Mutations in a minibinder against 3-hydroxyanthranilate 3,4-dioxygenase

The target was 3-hydroxyanthranilate 3,4-dioxygenase from Burkholderia cenocepacia.

Target sequence: MLSYGKPFNFQRWIDEHVHLLKPPVGNQQVWQDSDFIVTVVGGPNRRTDYHDDPLEEFFYQLRGNAYLNLWIDGKRERVELKEGDVFLLPPHVRHSPQRPESGSACLVIERQRPEGTVDGFEWYCDACGERVHRVELQLKSIVNDLPPLFDAFYESEEKRRCPRCGVVHPGKQGRTD

Starting binder sequence: MTLLEIGKNEPELRAEAVEEYKRLLTETERAIKASGNDPALKAVRDRLWSELAEVMGGYNSYI

Modelled complex:
């Protein structure tokens, strides 16, 4: 049984889903209930959180340009995803995808998380680089699990206060370059 | 209960409601194209989009 259906033209599929590859949705998963989580991600979108994925993430920048802000050995790094680029992100590398271009499209492949593993979401101080806040969860539903956690950070001056320098993280207005 | 009411008020069913809105939007886009941009279908698409945006509450699903 071909439970995920027959082969299909991927560029045509993307063209038929462009209405979803923009805010407020921004992405579309290709197959449901599969071990590979295959998603096409559009734009524009900028975000100030950093994701700690316990597994690898694969990127193929199909249309337009994007970049990932990373933390490598305690330093901010930027990895460009120019149109045509592929990139394999190791587990646990903190990454903040930035997709400024309307009409852009990136193939992102992840895996279903093993039982008991967690994803992390973190914010870092724009002034001194110290980690300001981290939340962990066994991620099951983006639309249910993440909004309360993100809102709890954005709505709390105490959670946004840098423990090192005292500067209050500006939340959604944080650094994205 | 309407799809909008489910998506706003039933957290355990919100993900399913979001996917149903996406399905309806895709079907409506196909119908708009097939009909030569029927204004009534465009009004349906616009309503569905507005309701989906309300259910998602401004949270982006880029993660």
């Amino acid at each position: 049984m071909l439970s995920y259906g027959k082969p299909f033209n991927f560029q045509r599929w993307i063209d038929e889903h462009v209405h979803l590859l923009k805010p407020p949705v921004g992405n579309q998963q290709v197959w449901q209930d599969s071990d590979f989580i295959v998603t096409v991600v559009g734009g524009p979108n900028r975000r100030t959180d950093y994701h700690d994925d316990p597994l690898e993430e694969f990127f193929y920048q199909l249309r337009g340009n994007a970049y990932l802000n990373l933390w490598i050995d305690g330093k901010r790094e930027r990895v460009e995803l120019k149109e045509g680029d592929v990139f394999l992100l190791p587990p646990h590398v903190r990454h903040s995808p930035q997709r400024p271009e309307s009409g852009s499209a990136c193939l992102v492949i992840e895996r279903q998380r093993p039982e008991g593993t967690v994803d992390g979401f973190e914010w870092y101080c724009d002034a001194c680089g110290e980690r300001v806040h981290r939340v962990e969860l066994q991620l099951k539903s983006i639309v249910n699990d993440l909004p309360p956690l993100f809102d709890a950070f954005y709505e709390s001056e105490e959670k946004r206060r840098c423990p090192r320098c005292g500067v209050v993280h500006p939340g959604k207005q944080g650094r994205t370059d | 209960m309407t799809l909008l009411e489910i998506g706003k008020n039933e957290p355990e069913l919100r993900a399913e409601a979001v996917e149903e809105y996406k399905r309806l939007l895709t079907e409506t886009e196909r119908a708009i194209k097939a009909s030569g941009n029927d204004p009534a279908l465009k009004a349906v698409r616009d309503r569905l989009w507005s309701e989906l945006a309300e259910v998602m509450g401004g949270y982006n699903s880029y993660i």

All structures and effects described here came from computational prediction rather than measurement, and real binding may differ.

1. The first variant made p.Leu52Ala in helix 3 of the starting binder. This parent could not be placed reliably on the target, so Leu52 had no assignable contacts. With the mutation in place, the binder was predicted to bind slightly more tightly. Ala52 only grazed target Pro24, so removing bulk may have helped the helix settle beside that loop. The variant became the parent.

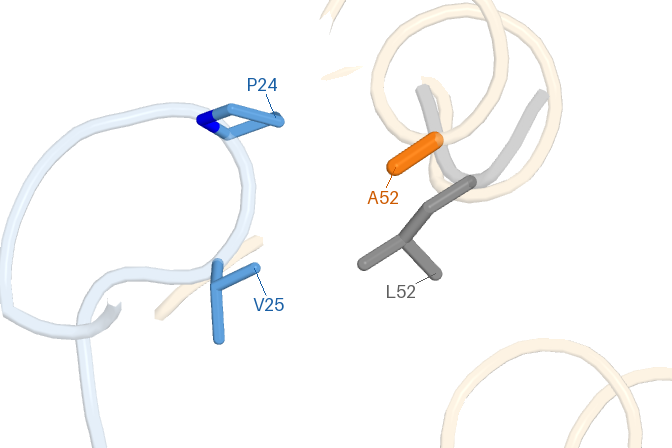
The p.Leu52Ala site, with the old side chain in gray, the new one in orange, and target Pro24 and Val25 in blue. Dashes in these pictures mark polar contacts in a single prediction; the text goes by what most predictions agree on, which may be fewer bonds.

2. In p.Tyr59Trp + p.Ser61Gln + p.Ile63Met, all mutations lay in the binder's C-terminal loop, or tail. Tyr59 had rested on target Pro147, the Ser61 backbone had hydrogen-bonded to target Asn45 and Arg47, and Ile63 had covered target strand residues Thr39, Val41 and Val108. As modeled, the combination left binding about the same. Trp59 and Met63 both moved to target Asn27 and Ile142, while Gln61 kept the Arg47 bond, suggesting an even exchange of contacts. The parent was kept.

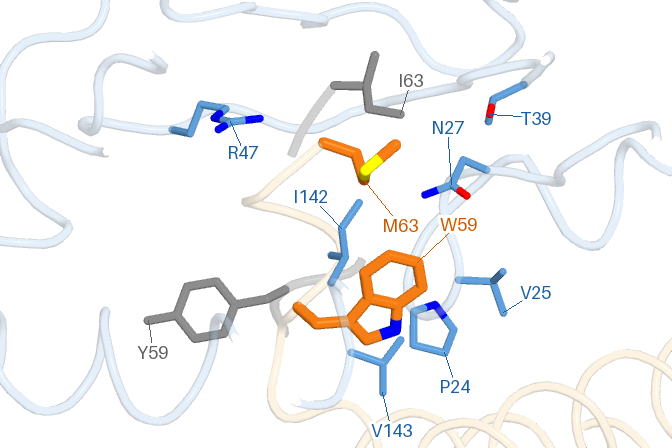
Mutations p.Tyr59Trp + p.Ile63Met with target Val25, Asn27, Arg47, Ile142 and Val143.

3. Before p.Ala52Val + p.Ser61Asn, Ala52 had just reached target Pro24, and Ser61 had bonded through its backbone to target Asn45 and Arg47. The computed consequence for complex formation was a gain. Val52 lay against target Val25 and Asn61 against target Phe150. Valine may have offered a useful nonpolar size between alanine and leucine, though neither mutation could be credited alone. Both were carried forward.

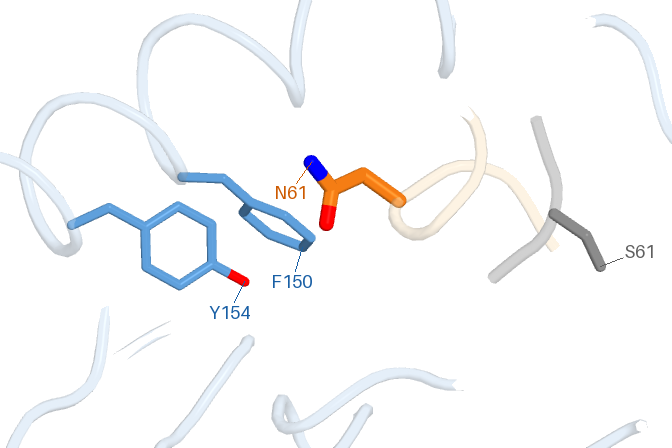
Mutation p.Ser61Asn near target Phe150 and Tyr154, with the old binder overlaid on the new pose.

4. The next variant was p.Glu29Asn + p.Gly58Arg + p.Asn60Leu. Glu29 in helix 2 had leaned on target His19; in the tail, Gly58 had no steady partner and Asn60 had brushed target Asn45. Against the parent, this was predicted to be a far poorer binder. No reliable pose remained to explain why. Loss of the His19 contact or of glycine's backbone flexibility was a possible cause. The variant was dropped.

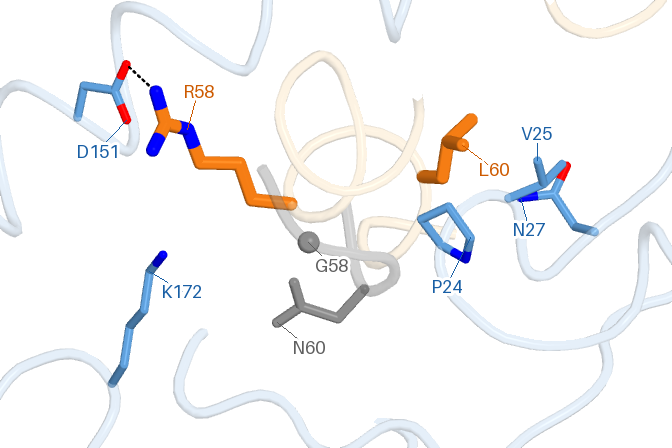
Mutations p.Gly58Arg + p.Asn60Leu with target Pro24, Val25, Asn27, Asp151 and Lys172, the old binder overlaid on the new pose.

5. The variant p.Leu13Lys + p.Ala17Val + p.Asn60Ser altered two helix 2 residues without steady target contacts, plus Asn60 at the edge of target Asn45. The expected effect on binding was favorable. Ser60 fitted against target Pro24 and Val25 and hydrogen-bonded to Asn45 through both backbone and side chain. Lys13 grazed target Asn144, and Val17 remained unengaged. A small hydroxyl side chain plausibly suited these target loops, although its contribution was not isolated. This variant became the parent.

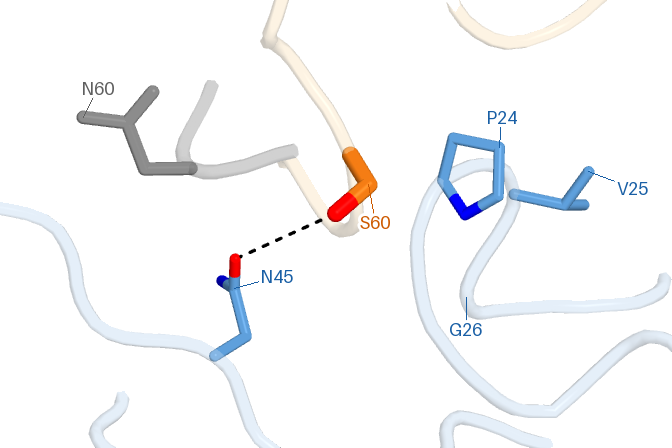
Mutation p.Asn60Ser with target Pro24, Val25, Gly26 and Asn45, the old binder overlaid on the new pose.

6. In p.Asn61Tyr + p.Ile63Asn, both mutations lay in the tail. Asn61 had hydrogen-bonded to target Gly26, Asn27, Gly42, Asn45 and Arg47, and Ile63 had covered target Thr39, Val41 and Val108. Once mutated, the binder was predicted to hold the target more loosely. Tyr61 turned toward target Ile142, Leu146, Pro147 and Phe150, while Asn63 bonded to Thr39. Rearranging the polar network while also removing a nonpolar side chain may have been too disruptive. The parent stayed.

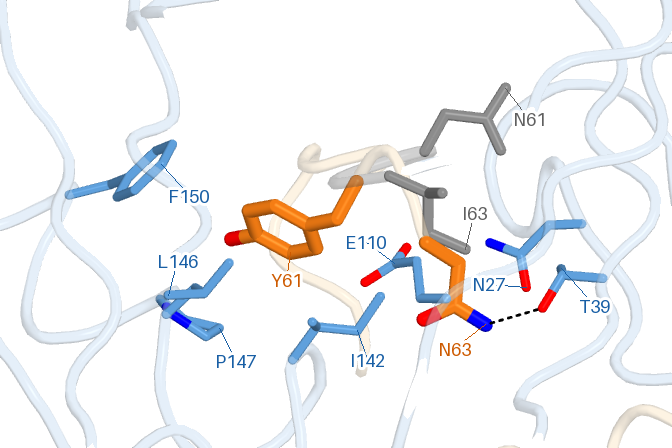
Mutations p.Asn61Tyr + p.Ile63Asn among target Asn27, Thr39, Ile142, Leu146 and Phe150.

7. Next came p.Lys13Asn + p.Ser60Asp + p.Ile63Asn. Lys13 had skimmed target Asn144, Ser60 had engaged target Pro24, Val25 and Asn45, and Ile63 had lain on the target's strands. In the model, binding appeared essentially unaffected. Asp60 kept the backbone bond to Asn45, and Asn63 formed hydrogen bonds to target Val25 and Asn27, which perhaps offset lost nonpolar packing. None of the mutations was retained.

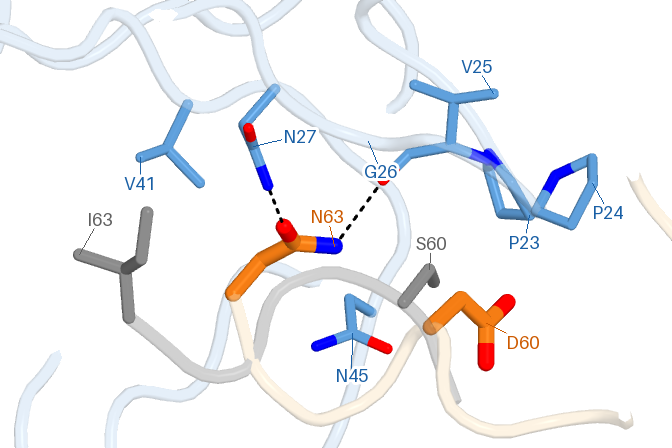
Mutations p.Ser60Asp + p.Ile63Asn with target Pro24, Val25, Asn27, Val41 and Asn45.

8. The variant p.Tyr59Trp + p.Asn61Leu replaced the hydrogen-bonded Asn61 along with Tyr59, which had touched target Pro147, Phe150, Tyr154 and Lys172 and bonded to target Asp151. The prediction for complex formation was no appreciable difference. Trp59 settled on target Ile142, Val143 and Pro147, and Leu61 kept only a backbone bond to target Asn45. Binder Tyr62 took over the Asp151 and Tyr154 contacts, so one aromatic residue may have substituted for another. The parent was kept.

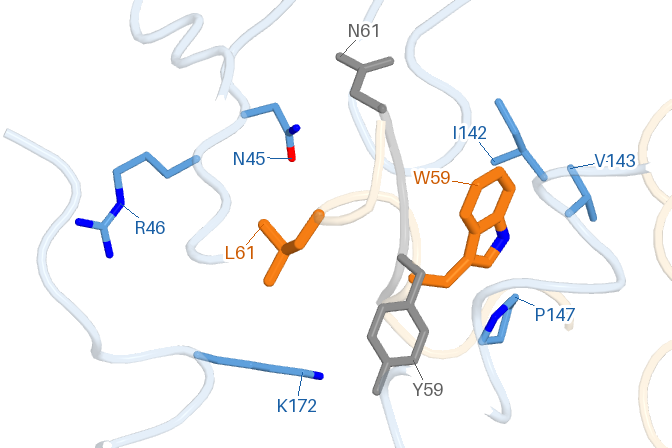
Mutations p.Tyr59Trp + p.Asn61Leu with target Asn45, Ile142, Val143 and Pro147, the old binder overlaid on the new pose.

9. In p.Val17Ala + p.Trp49Glu, Val17 had lacked a steady partner, whereas Trp49 in helix 3 had spread across target His19, Lys22, Pro24 and Val25. Relative to the parent, the predicted result was a comparable binder. Glu49 still touched Pro24 and formed a salt bridge with target Lys22, yet exchanging a broad ring contact for a charge pair apparently brought no net benefit. The variant was set aside.

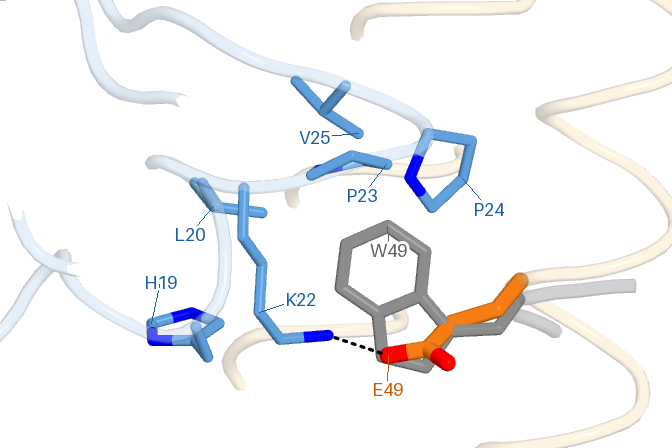
Mutation p.Trp49Glu beside target His19, Lys22, Pro24 and Val25.

10. The variant p.Lys13Asn + p.Trp49Arg + p.Met56Tyr removed the same tryptophan from the target's His19 to Val25 stretch. Lys13 had grazed target Asn144, and Met56 in helix 3 had touched target Pro24. The computed effect on binding was roughly neutral. Arg49 met Pro24 but put a positive charge near target Lys22, while Tyr56 reached target Val25 and Val143. Since opposite charges fared alike, charge at position 49 seemed unimportant, though accompanying mutations could have masked it. The parent stayed.

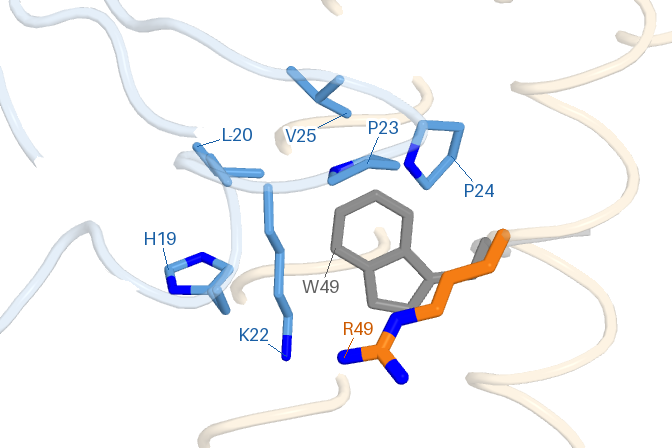
Mutation p.Trp49Arg beside target His19, Lys22, Pro24 and Val25.

11. Before p.Thr26Gln + p.Glu29Asn + p.Asn61Tyr, helix 2 residues Thr26 and Glu29 had both rested on target His19, with Thr26 also hydrogen-bonding to it. Asn61 had held its network around target Asn27 and Asn45. With these mutations, modeled binding deteriorated sharply versus the parent. The binder could no longer be placed with confidence. Disturbance at His19 was a plausible cause, but the tail mutation could also have contributed. The variant was discarded.

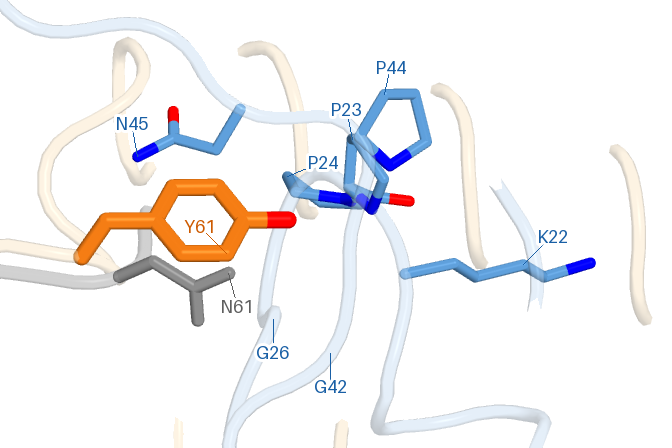
Mutation p.Asn61Tyr with target Pro24, Gly26, Gly42 and Asn45.

12. The single mutation p.Ser50Ala changed a helix 3 residue that made no lasting contact with the target. The resulting binder was expected to bind much as before. Ala50 also stayed out of the interface, so the hydroxyl had probably contributed little. The mutation was not carried forward.

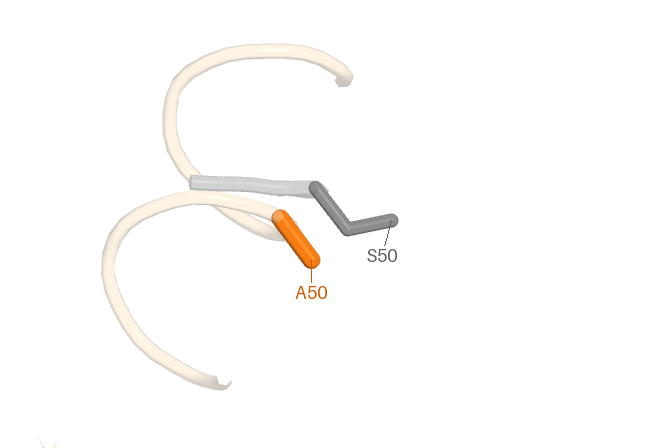
Mutation p.Ser50Ala, with no target residue near enough to be drawn.

13. With p.Trp49Leu, the ring lying across target His19, Lys22, Pro24 and Val25 was replaced on its own. In the model, this appeared to enhance binding greatly. Leu49 touched only Pro24, and binder Met56 shifted from Pro24 to Val25. The reduced contact did not itself explain the gain. A compact nonpolar side chain may have seated helix 3 against the proline better than a bulky ring or a charged group. This variant became the parent.

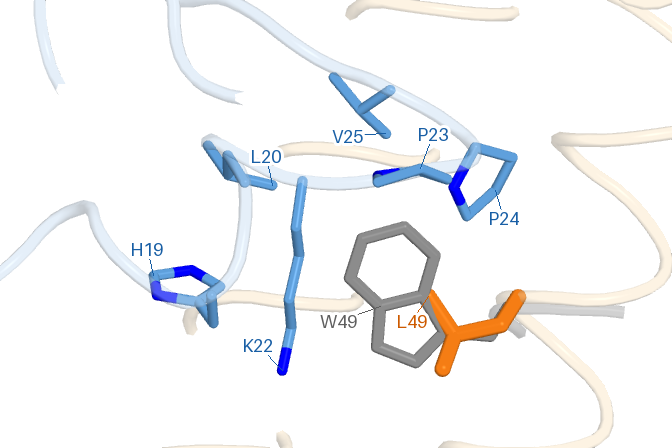
Mutation p.Trp49Leu beside target His19, Lys22, Pro24 and Val25.

14. The mutation p.Tyr62Trp enlarged a tail residue that had sat on target Ile142, Leu146 and Phe150. It made little difference to predicted complex formation. Trp62 kept those partners, reached target Pro147 and made a backbone bond to target Arg47. This nonpolar helical surface seemed to accept either aromatic ring without rewarding extra size. The parent was kept.

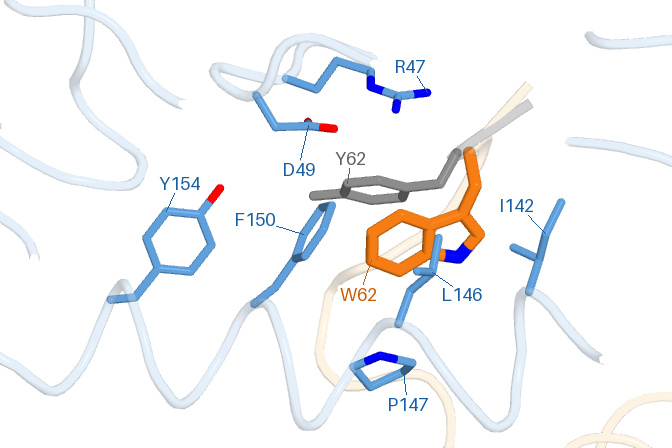
Mutation p.Tyr62Trp with target Arg47, Ile142, Leu146, Pro147 and Phe150.

15. The variant p.Thr26Gln changed only the helix 2 threonine that had both touched and hydrogen-bonded to target His19. Compared with the parent, it was predicted to be a much poorer binder. Gln26 kept a hydrogen bond but no longer lay against the histidine, and binder Leu49 lost target Pro24. Close fit from a short side chain therefore seemed to matter beyond the bond alone. This mutation might also have accounted for much of the loss in variant 11. Thr26 was retained.

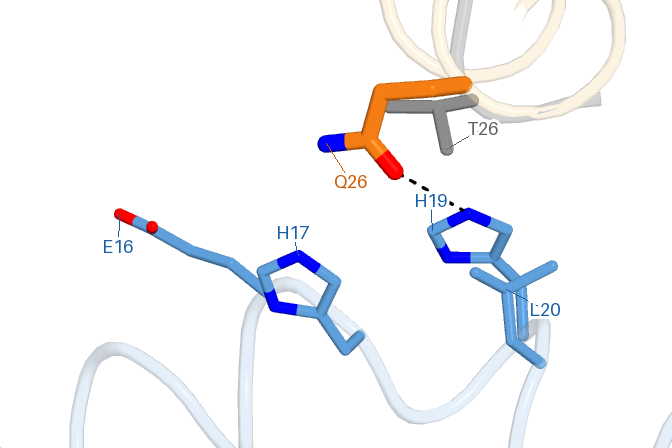
Mutation p.Thr26Gln with target Glu16, His17, His19 and Leu20.

16. Next was p.Ala15Asn + p.Met56Ile + p.Tyr62Trp. Ala15 in helix 2 had touched target Val143 and bonded through its backbone to target Asn144, Met56 had rested on target Val25, and Tyr62 on target Ile142, Leu146 and Phe150. The expected effect was slightly unfavorable. Asn15 and Trp62 preserved the old contacts, but Ile56 only brushed target Pro24 and Val25. As p.Tyr62Trp alone had been neutral, isoleucine's shorter reach or added bulk at position 15 was the likelier cause. The parent stayed.

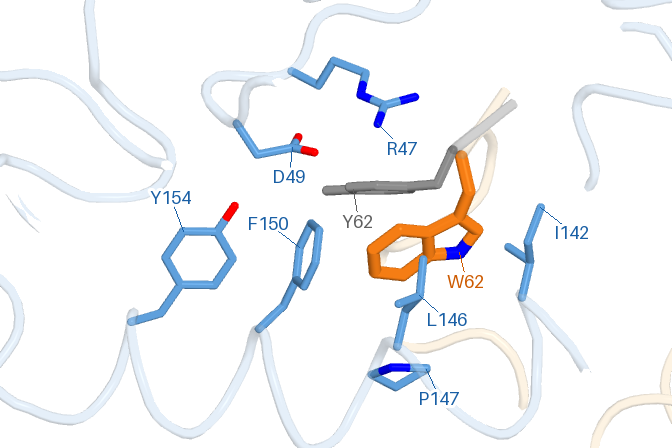
The p.Tyr62Trp site in this variant, with target Arg47, Ile142, Leu146 and Phe150.

17. The mutation p.Asn61Ser restored the starting residue where Asn61 had touched target Gly26 and hydrogen-bonded to target Asn27, Gly42 and Asn45. Computed binding held about steady versus the parent. Ser61 made only a backbone bond to target Arg47, suggesting that the asparagine's elaborate network was dispensable. The mutation was not adopted.

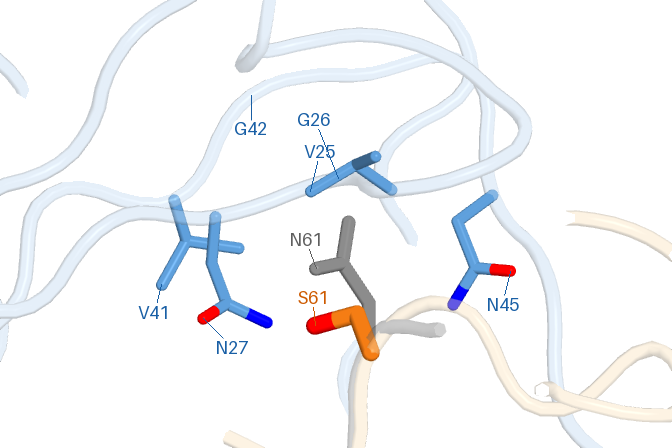
Mutation p.Asn61Ser among target Gly26, Asn27, Gly42 and Asn45.

18. In p.Glu29Met + p.Asn61Ser + p.Ile63Asn, the same Asn61 network was altered together with Glu29, which had leaned on target His19, and Ile63, which had lain on target Asn27, Val41 and Val108. So changed, the binder was predicted to bind more loosely. Met29 still touched His19, while Asn63 kept Val108, left Asn27 and Val41, and bonded to target Glu110. Since p.Asn61Ser alone had been neutral, position 29 or 63 probably bore the cost, though Asn63 had been tolerated in variant 7. The variant was dropped.

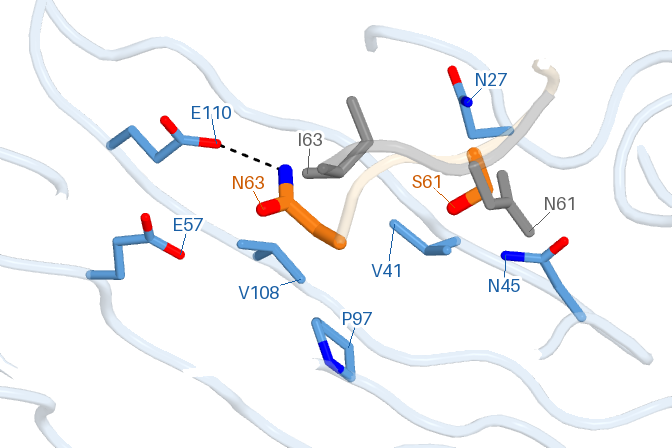
Mutations p.Asn61Ser + p.Ile63Asn with target Asn27, Val41, Asn45, Val108 and Glu110.

The best design overall was variant 13, which had a confidently modeled interface and was predicted to bind far better than the starting binder. It carried p.Leu13Lys + p.Ala17Val + p.Trp49Leu + p.Leu52Val + p.Asn60Ser + p.Ser61Asn.

Final binder sequence: MTLLEIGKNEPEKRAEVVEEYKRLLTETERAIKASGNDPALKAVRDRLLSEVAEVMGGYSNYI

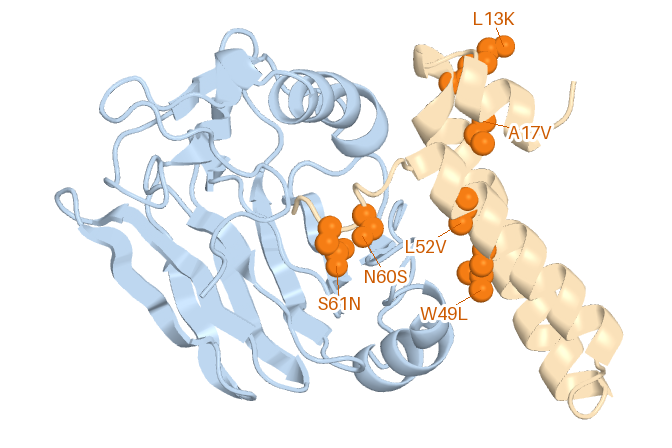
The whole final complex, with the target in pale blue, the binder in pale orange and side chains that differ from the start as orange spheres.

The predictions most clearly favored a close fit around target His19 and the Pro24–Val25 loop. This meant a short, hydrogen-bonding threonine at binder position 26 and a compact, nonpolar leucine at 49, each supported by a single mutation with a large effect. Binder Glu29 against His19 and Met56 against Val25 also seemed worth keeping, and Val52 and Ser60 arrived in improved variants, but these choices rested on combined mutations.

Elsewhere, the favored design covered the target's helical surface from Ile142 to Tyr154 with binder Arg14, Ala15 and Val18 and with aromatic residues at 59 and 62. Binder Lys22 hydrogen-bonded to target Asn27 and Gln28, and the nonpolar binder Ile63 lay on the target's strands. Binder position 61 accepted either asparagine or serine.

The predictions argued against glutamine at binder position 26 and tryptophan at 49, and charged residues at 49 showed no advantage over tryptophan. Less certainly, they disfavored replacing Glu29 or putting tyrosine at 61. Larger rings and additional hydrogen bonds did not reliably improve predicted binding, and the largest gain came from a smaller side chain that touched less of the target.